# A nanobody against an SH3b domain from Lactobacillus psittaci

The target was an SH3b domain-containing protein from Lactobacillus psittaci, possibly a single domain of it: MPRFDISVNEILKVTNKQGLKVYSSPNGDGKLTGQVLPYGSSWKVSRELNNGYLWLKVGTNQWIIGYENELNK

The starting binder was a nanobody (VHH): QVQLVETGGGLVQAGGSLRLSCAASGRTLSDYEIAWFRQAPGTEREFVALITPDGETNYADSVKGRFVISRDNDKNMAYLQMNSLKSEDTAIYYCGAWTQELDPDTGEYDPNQYWGQGTQVTVSS

Predicted structure:
Amino acid sequence: MPRFDISVNEILKVTNKQGLKVYSSPNGDGKLTGQVLPYGSSWKVSRELNNGYLWLKVGTNQWIIGYENELNK
Amino acid sequence: QVQLVETGGGLVQAGGSLRLSCAASGRTLSDYEIAWFRQAPGTEREFVALITPDGETNYADSVKGRFVISRDNDKNMAYLQMNSLKSEDTAIYYCGAWTQELDPDTGEYDPNQYWGQGTQVTVSS
């Protein structure tokens, strides 16, 4: 996929039955925040970033990996 | 800012029913995703059921057809009706609430999660 970094106004529906782990950064220094977005919940997304993986921003220093939402359906 | 209190746990015979309640104070829950999780000794907290602000529901495969999540926004309550209980349902049950709120310092919508302290459900055979 081409690399990009764009502002968006979209809704993420969590389809992974194990929930989505939240990371502090889309960069290599990102850490798990300890939050897990539960299966079936919906979240506003403000930014999409593809740096080799698709990242979706759900808050200040709060990101999810888009591919993980395709798992454990 | 949100306080959640679970009630309704107890000892019940296998095959029986129990209804858990989750009372919220501090803020209304009408905009929140509400979920029940459970944790048995020696295991990680596991998802049970979620209800959206719009009333859509999702269930763990292990409880589908036996458990029903609901909410009453006027009373600021959520419920878990548990039917056909099995010994494997023995756990501490936790109510959780999730939302995104505008952070006035950053201007961004940040996820927030809140948990109750839990209520014990014990299913005897």

Residues are numbered sequentially along each chain, not by an antibody scheme. All structures and outcomes came from computational prediction, and none was measured.

The nanobody's framework residues F37 and F47, together with L50 and N58 of CDR2, covered the target's P38–S41 stretch, where a loop runs into a strand. E33 of CDR1 met that strand, while CDR3 lay across target W43 and K44 and reached K57–Q62. At the rim, binder E56 and D61 formed salt bridges with target K13 and K17, respectively. Each mutant was built from, and compared with, the best design up to that point, called the parent.

## The loops facing target P38–K44 and K57–T60

The first mutant combined E108R and Y109L in CDR3. E108 had formed a salt bridge with target K57 and hydrogen-bonded to T60, while Y109 rested against target K44. The pair ranked far worse than the parent, and the complex could not be modelled reliably. Placing arginine opposite a lysine probably turned attraction into repulsion, although loss of the tyrosine ring may also have mattered.

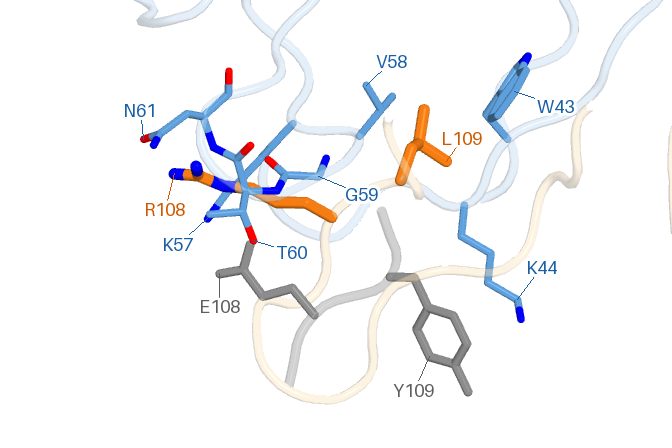
E108R and Y109L overlaid on the parent's pose near target K44, K57 and T60, with old side chains gray, new ones orange and target residues blue. Only one of the repeated predictions is pictured each time, with dashes for its possible hydrogen bonds; the text follows the consensus of the predictions, so the two can differ.

L50V in CDR2 came with W98F in CDR3. L50 had covered target P38, G40 and S41, and W98 had lain against target P38 and W43. Predicted binding fell sharply, leaving no trustworthy placement of the nanobody. Both substitutions shrank side chains around the same proline and may have loosened the packing there, but their effects could not be separated.

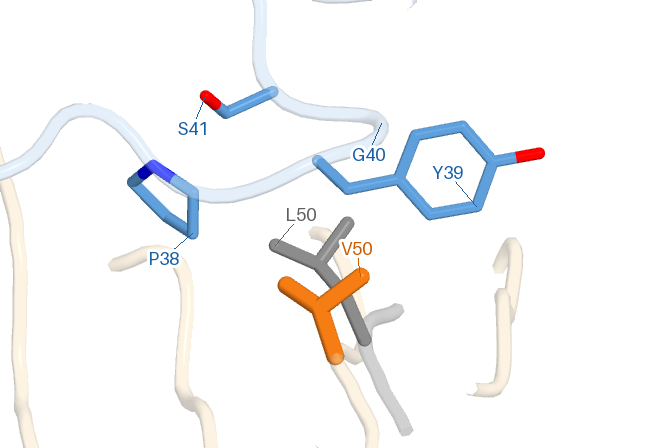
L50V beside target P38, Y39, G40 and S41.

L50F put a ring on that same P38–S41 patch, and T106F replaced a CDR3 threonine that hydrogen-bonded to target T60. This mutant was predicted to bind much worse, with its position on the target uncertain. Phenylalanine may have crowded the surface under position 50, and at 106 it had no hydroxyl to offer.

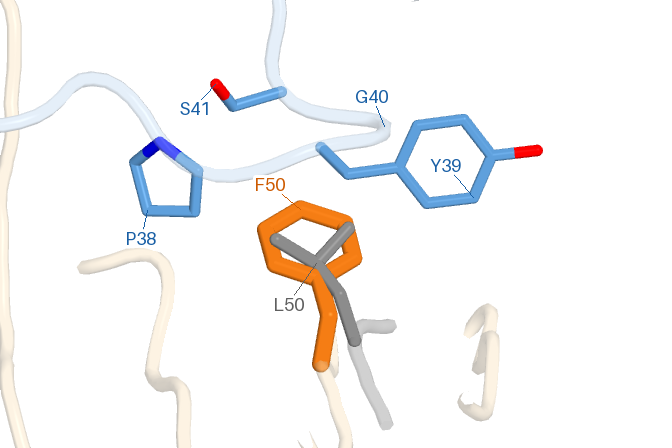
L50F with target residues P38 through S41.

Next were E33R and T106N. E33 had touched target S41 and hydrogen-bonded to the S42 backbone, and T106 again had target T60 as its partner. The mutant ranked far below the parent and gave no dependable complex. A long, positive arginine may have suited this lysine-rich target poorly, though the asparagine could also have been responsible.

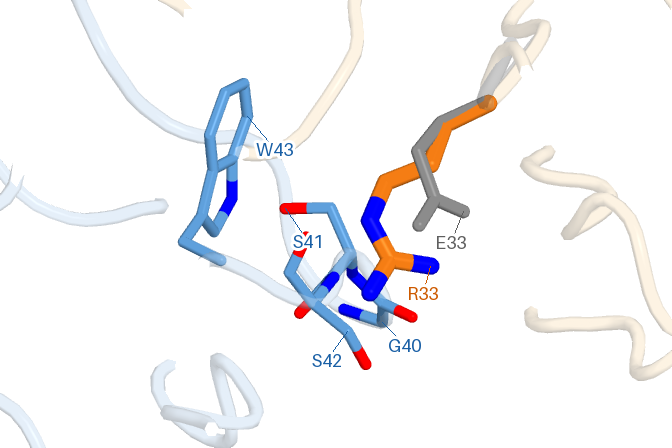
E33R, superimposed on the parent's pose, near target G40, S41, S42 and W43.

L50W and N58Y enlarged neighboring CDR2 side chains. The leucine had sat over target P38–S41, and the asparagine had both touched and hydrogen-bonded to target Y39. Together they were predicted to diminish binding greatly, and the binding geometry was left unresolved. The added rings plausibly needed more room than this stretch of the target allowed.

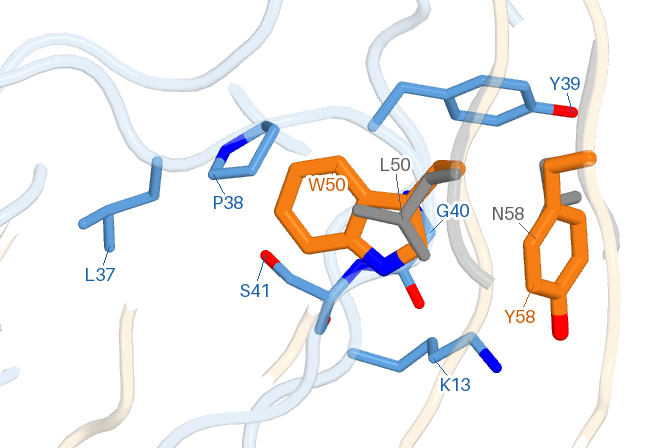
L50W and N58Y placed on the parent's pose around target K13 and L37–S41.

## The CDR2 flank and the patch at target W43

Y59E in CDR2 and N112M in CDR3 changed peripheral residues that only grazed target Y39 and Q35, respectively. The ranking was essentially unchanged, so the parent was kept. The new side chains stayed just as marginal, which probably explained the tolerance. Binder W98 gained a hydrogen bond to the target's V36 backbone without any evident benefit.

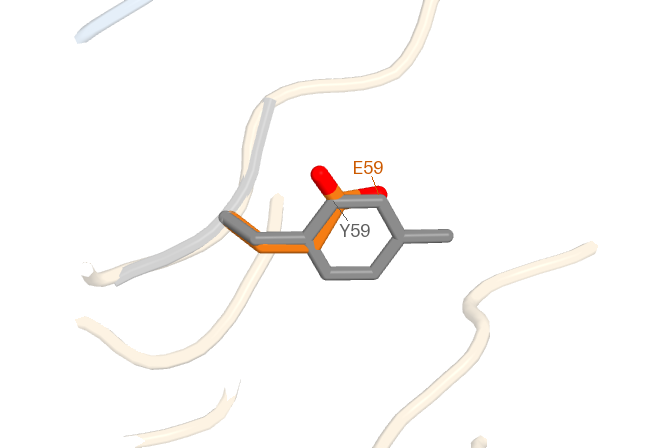
Y59E, with no target residue near enough to be drawn.

E33S shortened the CDR1 residue facing target S41 and S42, while P111D replaced a CDR3 proline nestled against target W43, V58 and Q62. The result ranked far worse, and no credible arrangement of the two proteins emerged. Burying a carboxylate against tryptophan and valine was likely costly, and serine may also have left a gap at 33.

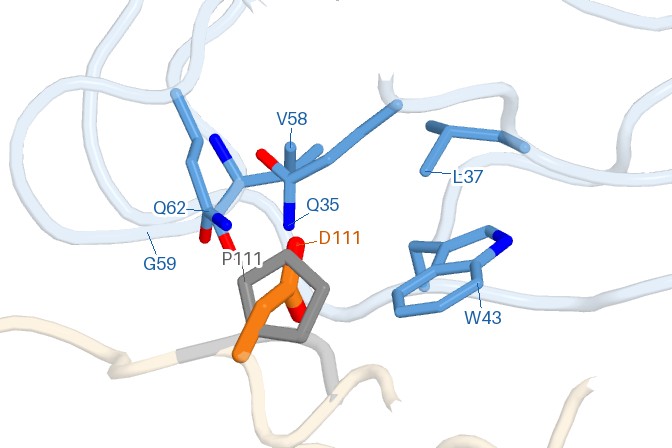
P111D among target Q35, L37, W43, V58, G59 and Q62.

L50F returned, now with Y59W. The original leucine covered target P38–S41, whereas the tyrosine merely brushed target Y39. Binding was predicted to be far worse, again without a reliable model of the complex. Since L50F had now fared badly with different partners, excess bulk at 50 was the likelier cause, though it was never tested alone.

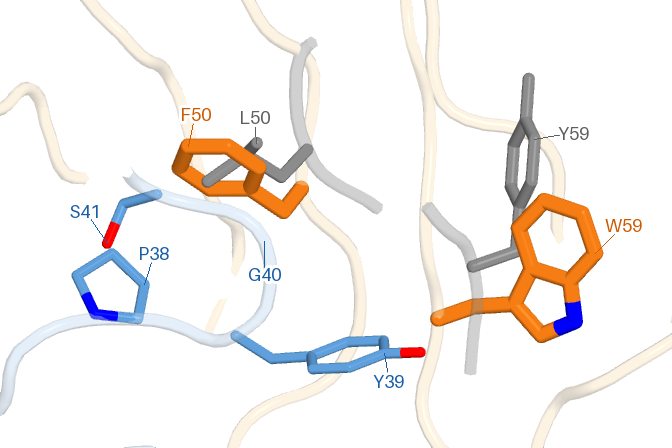
L50F, from the mutant also carrying Y59W, facing target P38–S41.

E56Q and Y59R altered the CDR2 rim, where E56 paired with target K13 and Y59 skimmed target Y39. This mutant ranked worse. Q56 made no lasting contact and R59 remained marginal, while binder W98 again bonded to the target's V36 backbone. Losing the salt bridge and adding positive charge near a basic surface could each have contributed.

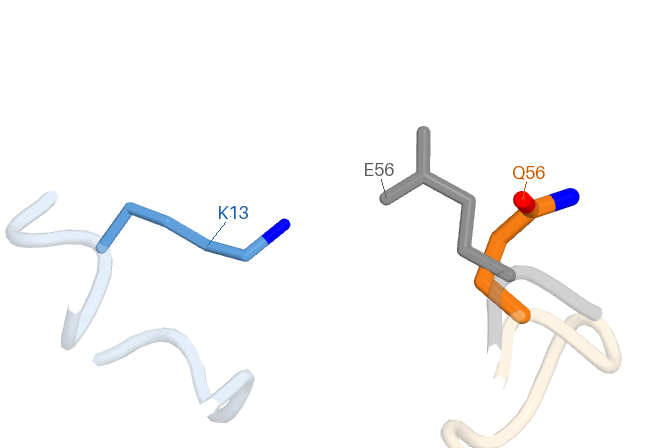
E56Q and target K13.

## CDR1 and the CDR3 contacts along target Q35–W43

E33Y was paired with T99I in CDR3. E33 had met target S41 and the S42 backbone, and T99 had only the faintest contact with target W43. The mutant was predicted to bind better and became the parent.

Y33 kept the glutamate's contacts and also reached target W43, while I99 remained peripheral. Binder W98 bonded to the target's V36 backbone, and binder P111 gained contact with target L37 and a backbone hydrogen bond to Q35. Binder L50 lost target S41, and the salt bridge from binder E56 to K13 disappeared, so that bridge was evidently dispensable here. A neutral ring may have covered the strand better than a carboxylate, but the isoleucine could also have helped by shaping CDR3.

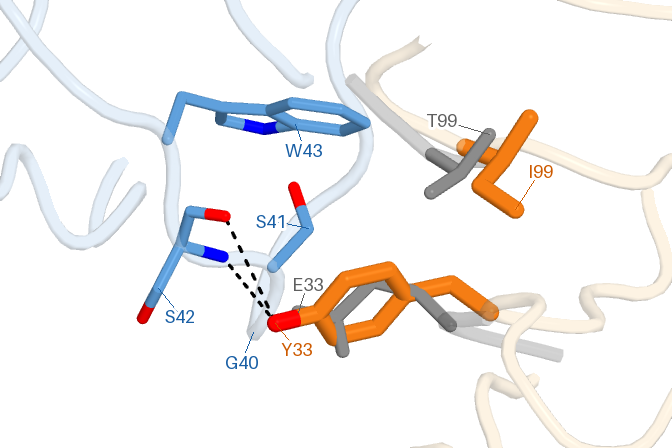
E33Y and T99I beside target G40, S41, S42 and W43.

W98G and T106S followed in CDR3. W98 had lain against target P38 and W43 and bonded to the V36 backbone, and T106 had touched and hydrogen-bonded to target T60. The substitutions were predicted to diminish binding. S106 kept its hydrogen bond, but G98 made no persistent contact. Binder P111 lost a bond to target Q62, and binder Q113 lost its hold on target G34 and Q35. Removing the ring from the P38–W43 surface was the more likely cause.

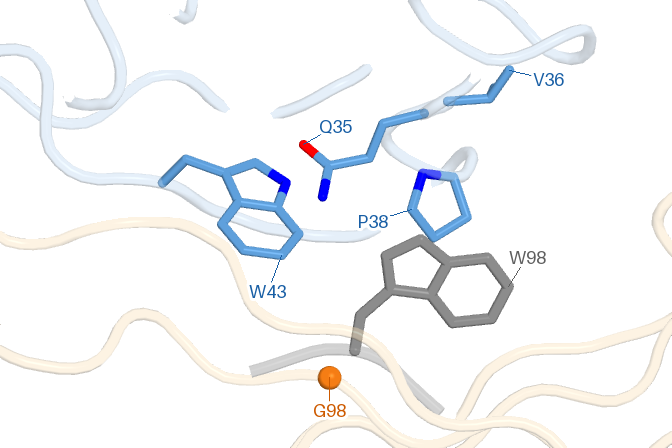
W98G near target Q35, V36, P38 and W43.

Another CDR3 mutant carried E108L and P111Y. E108 had engaged target K57 and T60, while P111 sat against target L37, W43, V58 and Q62, its backbone bonding to Q35 and Q62. It ranked far worse. L108 no longer engaged the target. Y111 touched target Q35, L37, W43 and Q62 and bonded to the V36 backbone, but lost V58. A new bond from binder Y109 to target K44 came with lost contacts from binder L50 and Q113. As with E108R, losing the acid was a plausible cause, and tyrosine may have been too large at 111.

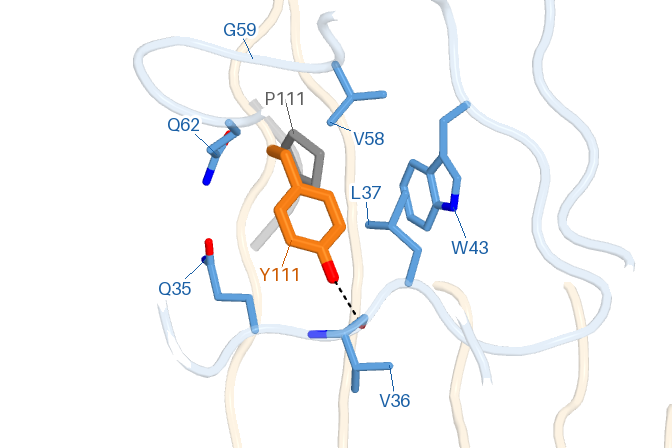
P111Y surrounded by target Q35, V36, L37, W43, V58, G59 and Q62.

Y32F in CDR1 changed a residue with no consistent target contact, and N58T in CDR2 changed one that leaned on target Y39. The pair was predicted to boost binding and was carried forward. F32 stayed out of the interface, while T58 touched both target Y39 and G40. Binder K64 no longer sat close to the like charge of target K17, though binder Y33 lost target W43 and binder P111 lost target L37. Compact threonine may have fitted this loop better than asparagine or the earlier tyrosine, but an indirect effect of F32 could not be excluded.

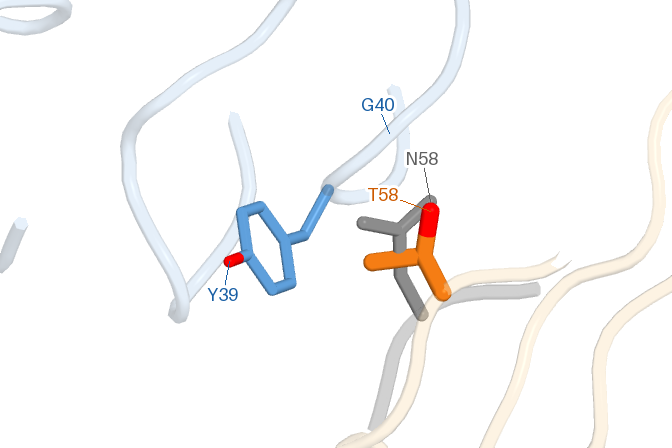
N58T next to target Y39 and G40.

## The CDR3 base and the CDR1 edge

W98V was combined with D110N. The tryptophan had contacted target P38, W43 and the V36 backbone, and the aspartate had bonded to the side chain and backbone of target T60. The mutant was predicted to bind far worse. V98 still touched P38 and W43 but lost the V36 bond. N110 kept the T60 backbone bond and traded the side-chain bond for one to target Q62, while binder Q113 lost its bond to target G34. Because deleting the side chain at 98 had cost less in an earlier parent, neutralizing D110 may have mattered, although valine's branched shape could also have fitted badly.

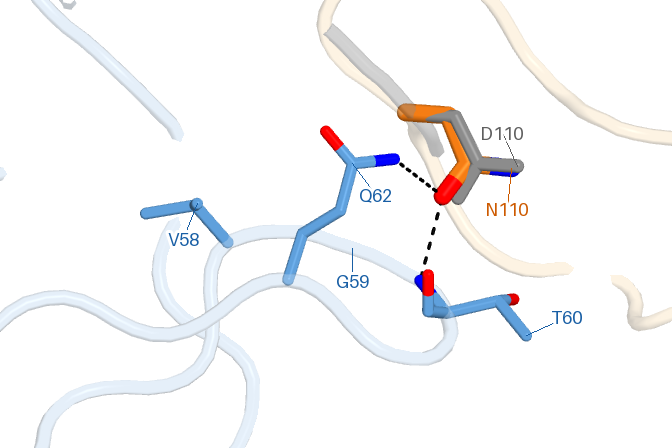
D110N near target V58, G59, T60 and Q62.

T28S and D31N changed CDR1 residues that had no regular contact with the target. Predicted binding stayed about level, and the parent was retained. Neither new residue engaged the target, consistent with this part of the loop lying outside the interface.

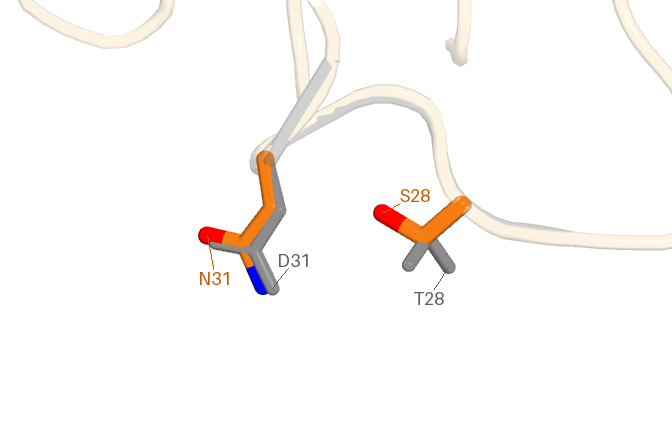
T28S and D31N, with no target residue within drawing range.

Q100Y and P111S both fell in CDR3. Q100 had rested on target W43 and K44 and bonded to the K44 and V58 backbones. P111 had contacted target Q35, W43, V58 and Q62. This mutant ranked far worse. Y100 preserved the glutamine's contacts, and S111 stayed against W43 and hydrogen-bonded to Q35 and Q62, but lost V58. The contacts did not clearly explain so large a drop. A hydroxyl beside W43 or a bulky ring at 100 may have been unfavorable.

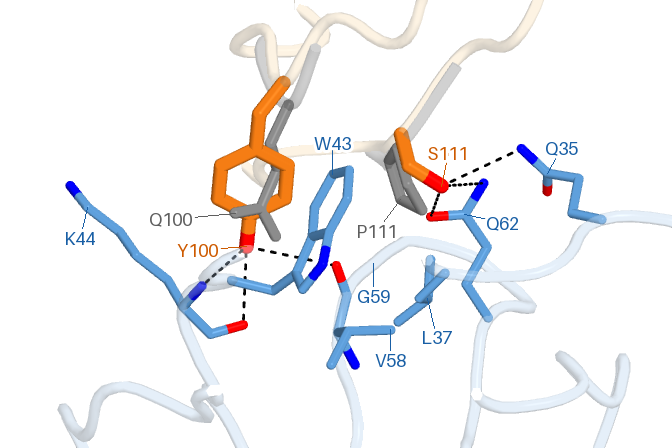
P111S and Q100Y with target Q35, L37, W43, K44, V58, G59 and Q62.

W98F was tried again, this time with P111A. W98 had touched target P38 and W43 and bonded to the V36 backbone, while P111 lay among target Q35, W43, V58 and Q62. The mutant ranked better and replaced the parent.

F98 kept P38 and W43 without the V36 bond. A111 touched W43 but not V58, and its backbone bonded to Q35 and Q62. In the framework, F37 newly reached target V36 and F47 reached target P38, while binder E108 and Q113 lost bonds to the target's T60 and G34 backbones. Smaller nonpolar side chains may have let the framework settle closer, though neither substitution was isolated. The result also suggested that L50V had been the main liability in the earlier W98F mutant.

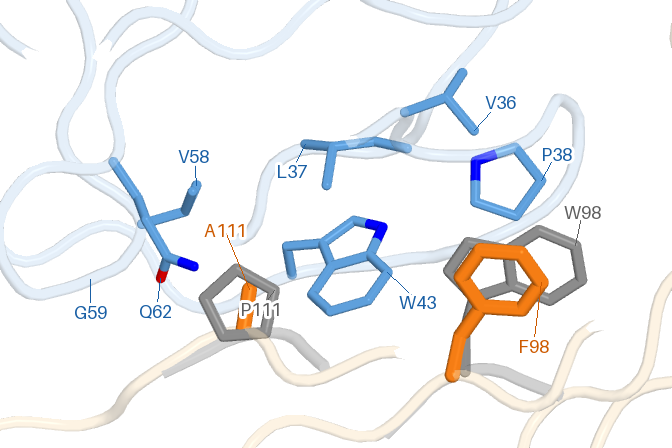
P111A and W98F near target V36, L37, P38, W43, V58, G59 and Q62.

## The assembled interface

The best design overall carried Y32F, E33Y, N58T, W98F, T99I and P111A. It ranked far better than the start, and its interface was predicted with confidence.

Its sequence was: QVQLVETGGGLVQAGGSLRLSCAASGRTLSDFYIAWFRQAPGTEREFVALITPDGETTYADSVKGRFVISRDNDKNMAYLQMNSLKSEDTAIYYCGAFIQELDPDTGEYDANQYWGQGTQVTVSS

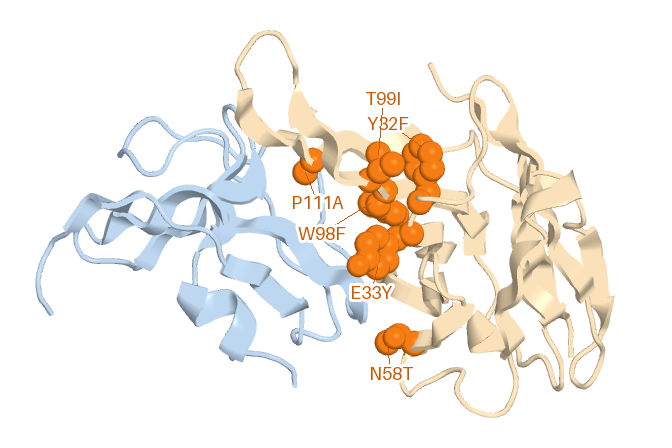
The whole final complex, with the target pale blue, the binder pale orange and side chains that differ from the start as orange spheres.

The predictions favored close, mostly nonpolar cover of the target's V36–W43 surface. Binder F37, F47, L50 and F98 surrounded P38, with W115 against V36, compact T58 against Y39 and G40, and Y33 against S41. Position 98 did best with an aromatic ring, and 111, beside target W43, with a small nonpolar residue. Around this core, the favored design kept binder Q100 bonded to the target's K44 and V58 backbones, along with acids at 108 and 110 facing K57 and T60, and at 61 facing K17.

The predictions argued against resizing L50, removing the acids at 108 or 110, putting arginine at 33 or 108, and placing charged, polar or bulky residues at 111. Binder positions 28, 31, 59 and 112 offered little leverage in the substitutions tried. Because every mutant carried two substitutions, these preferences for individual positions remained inferences.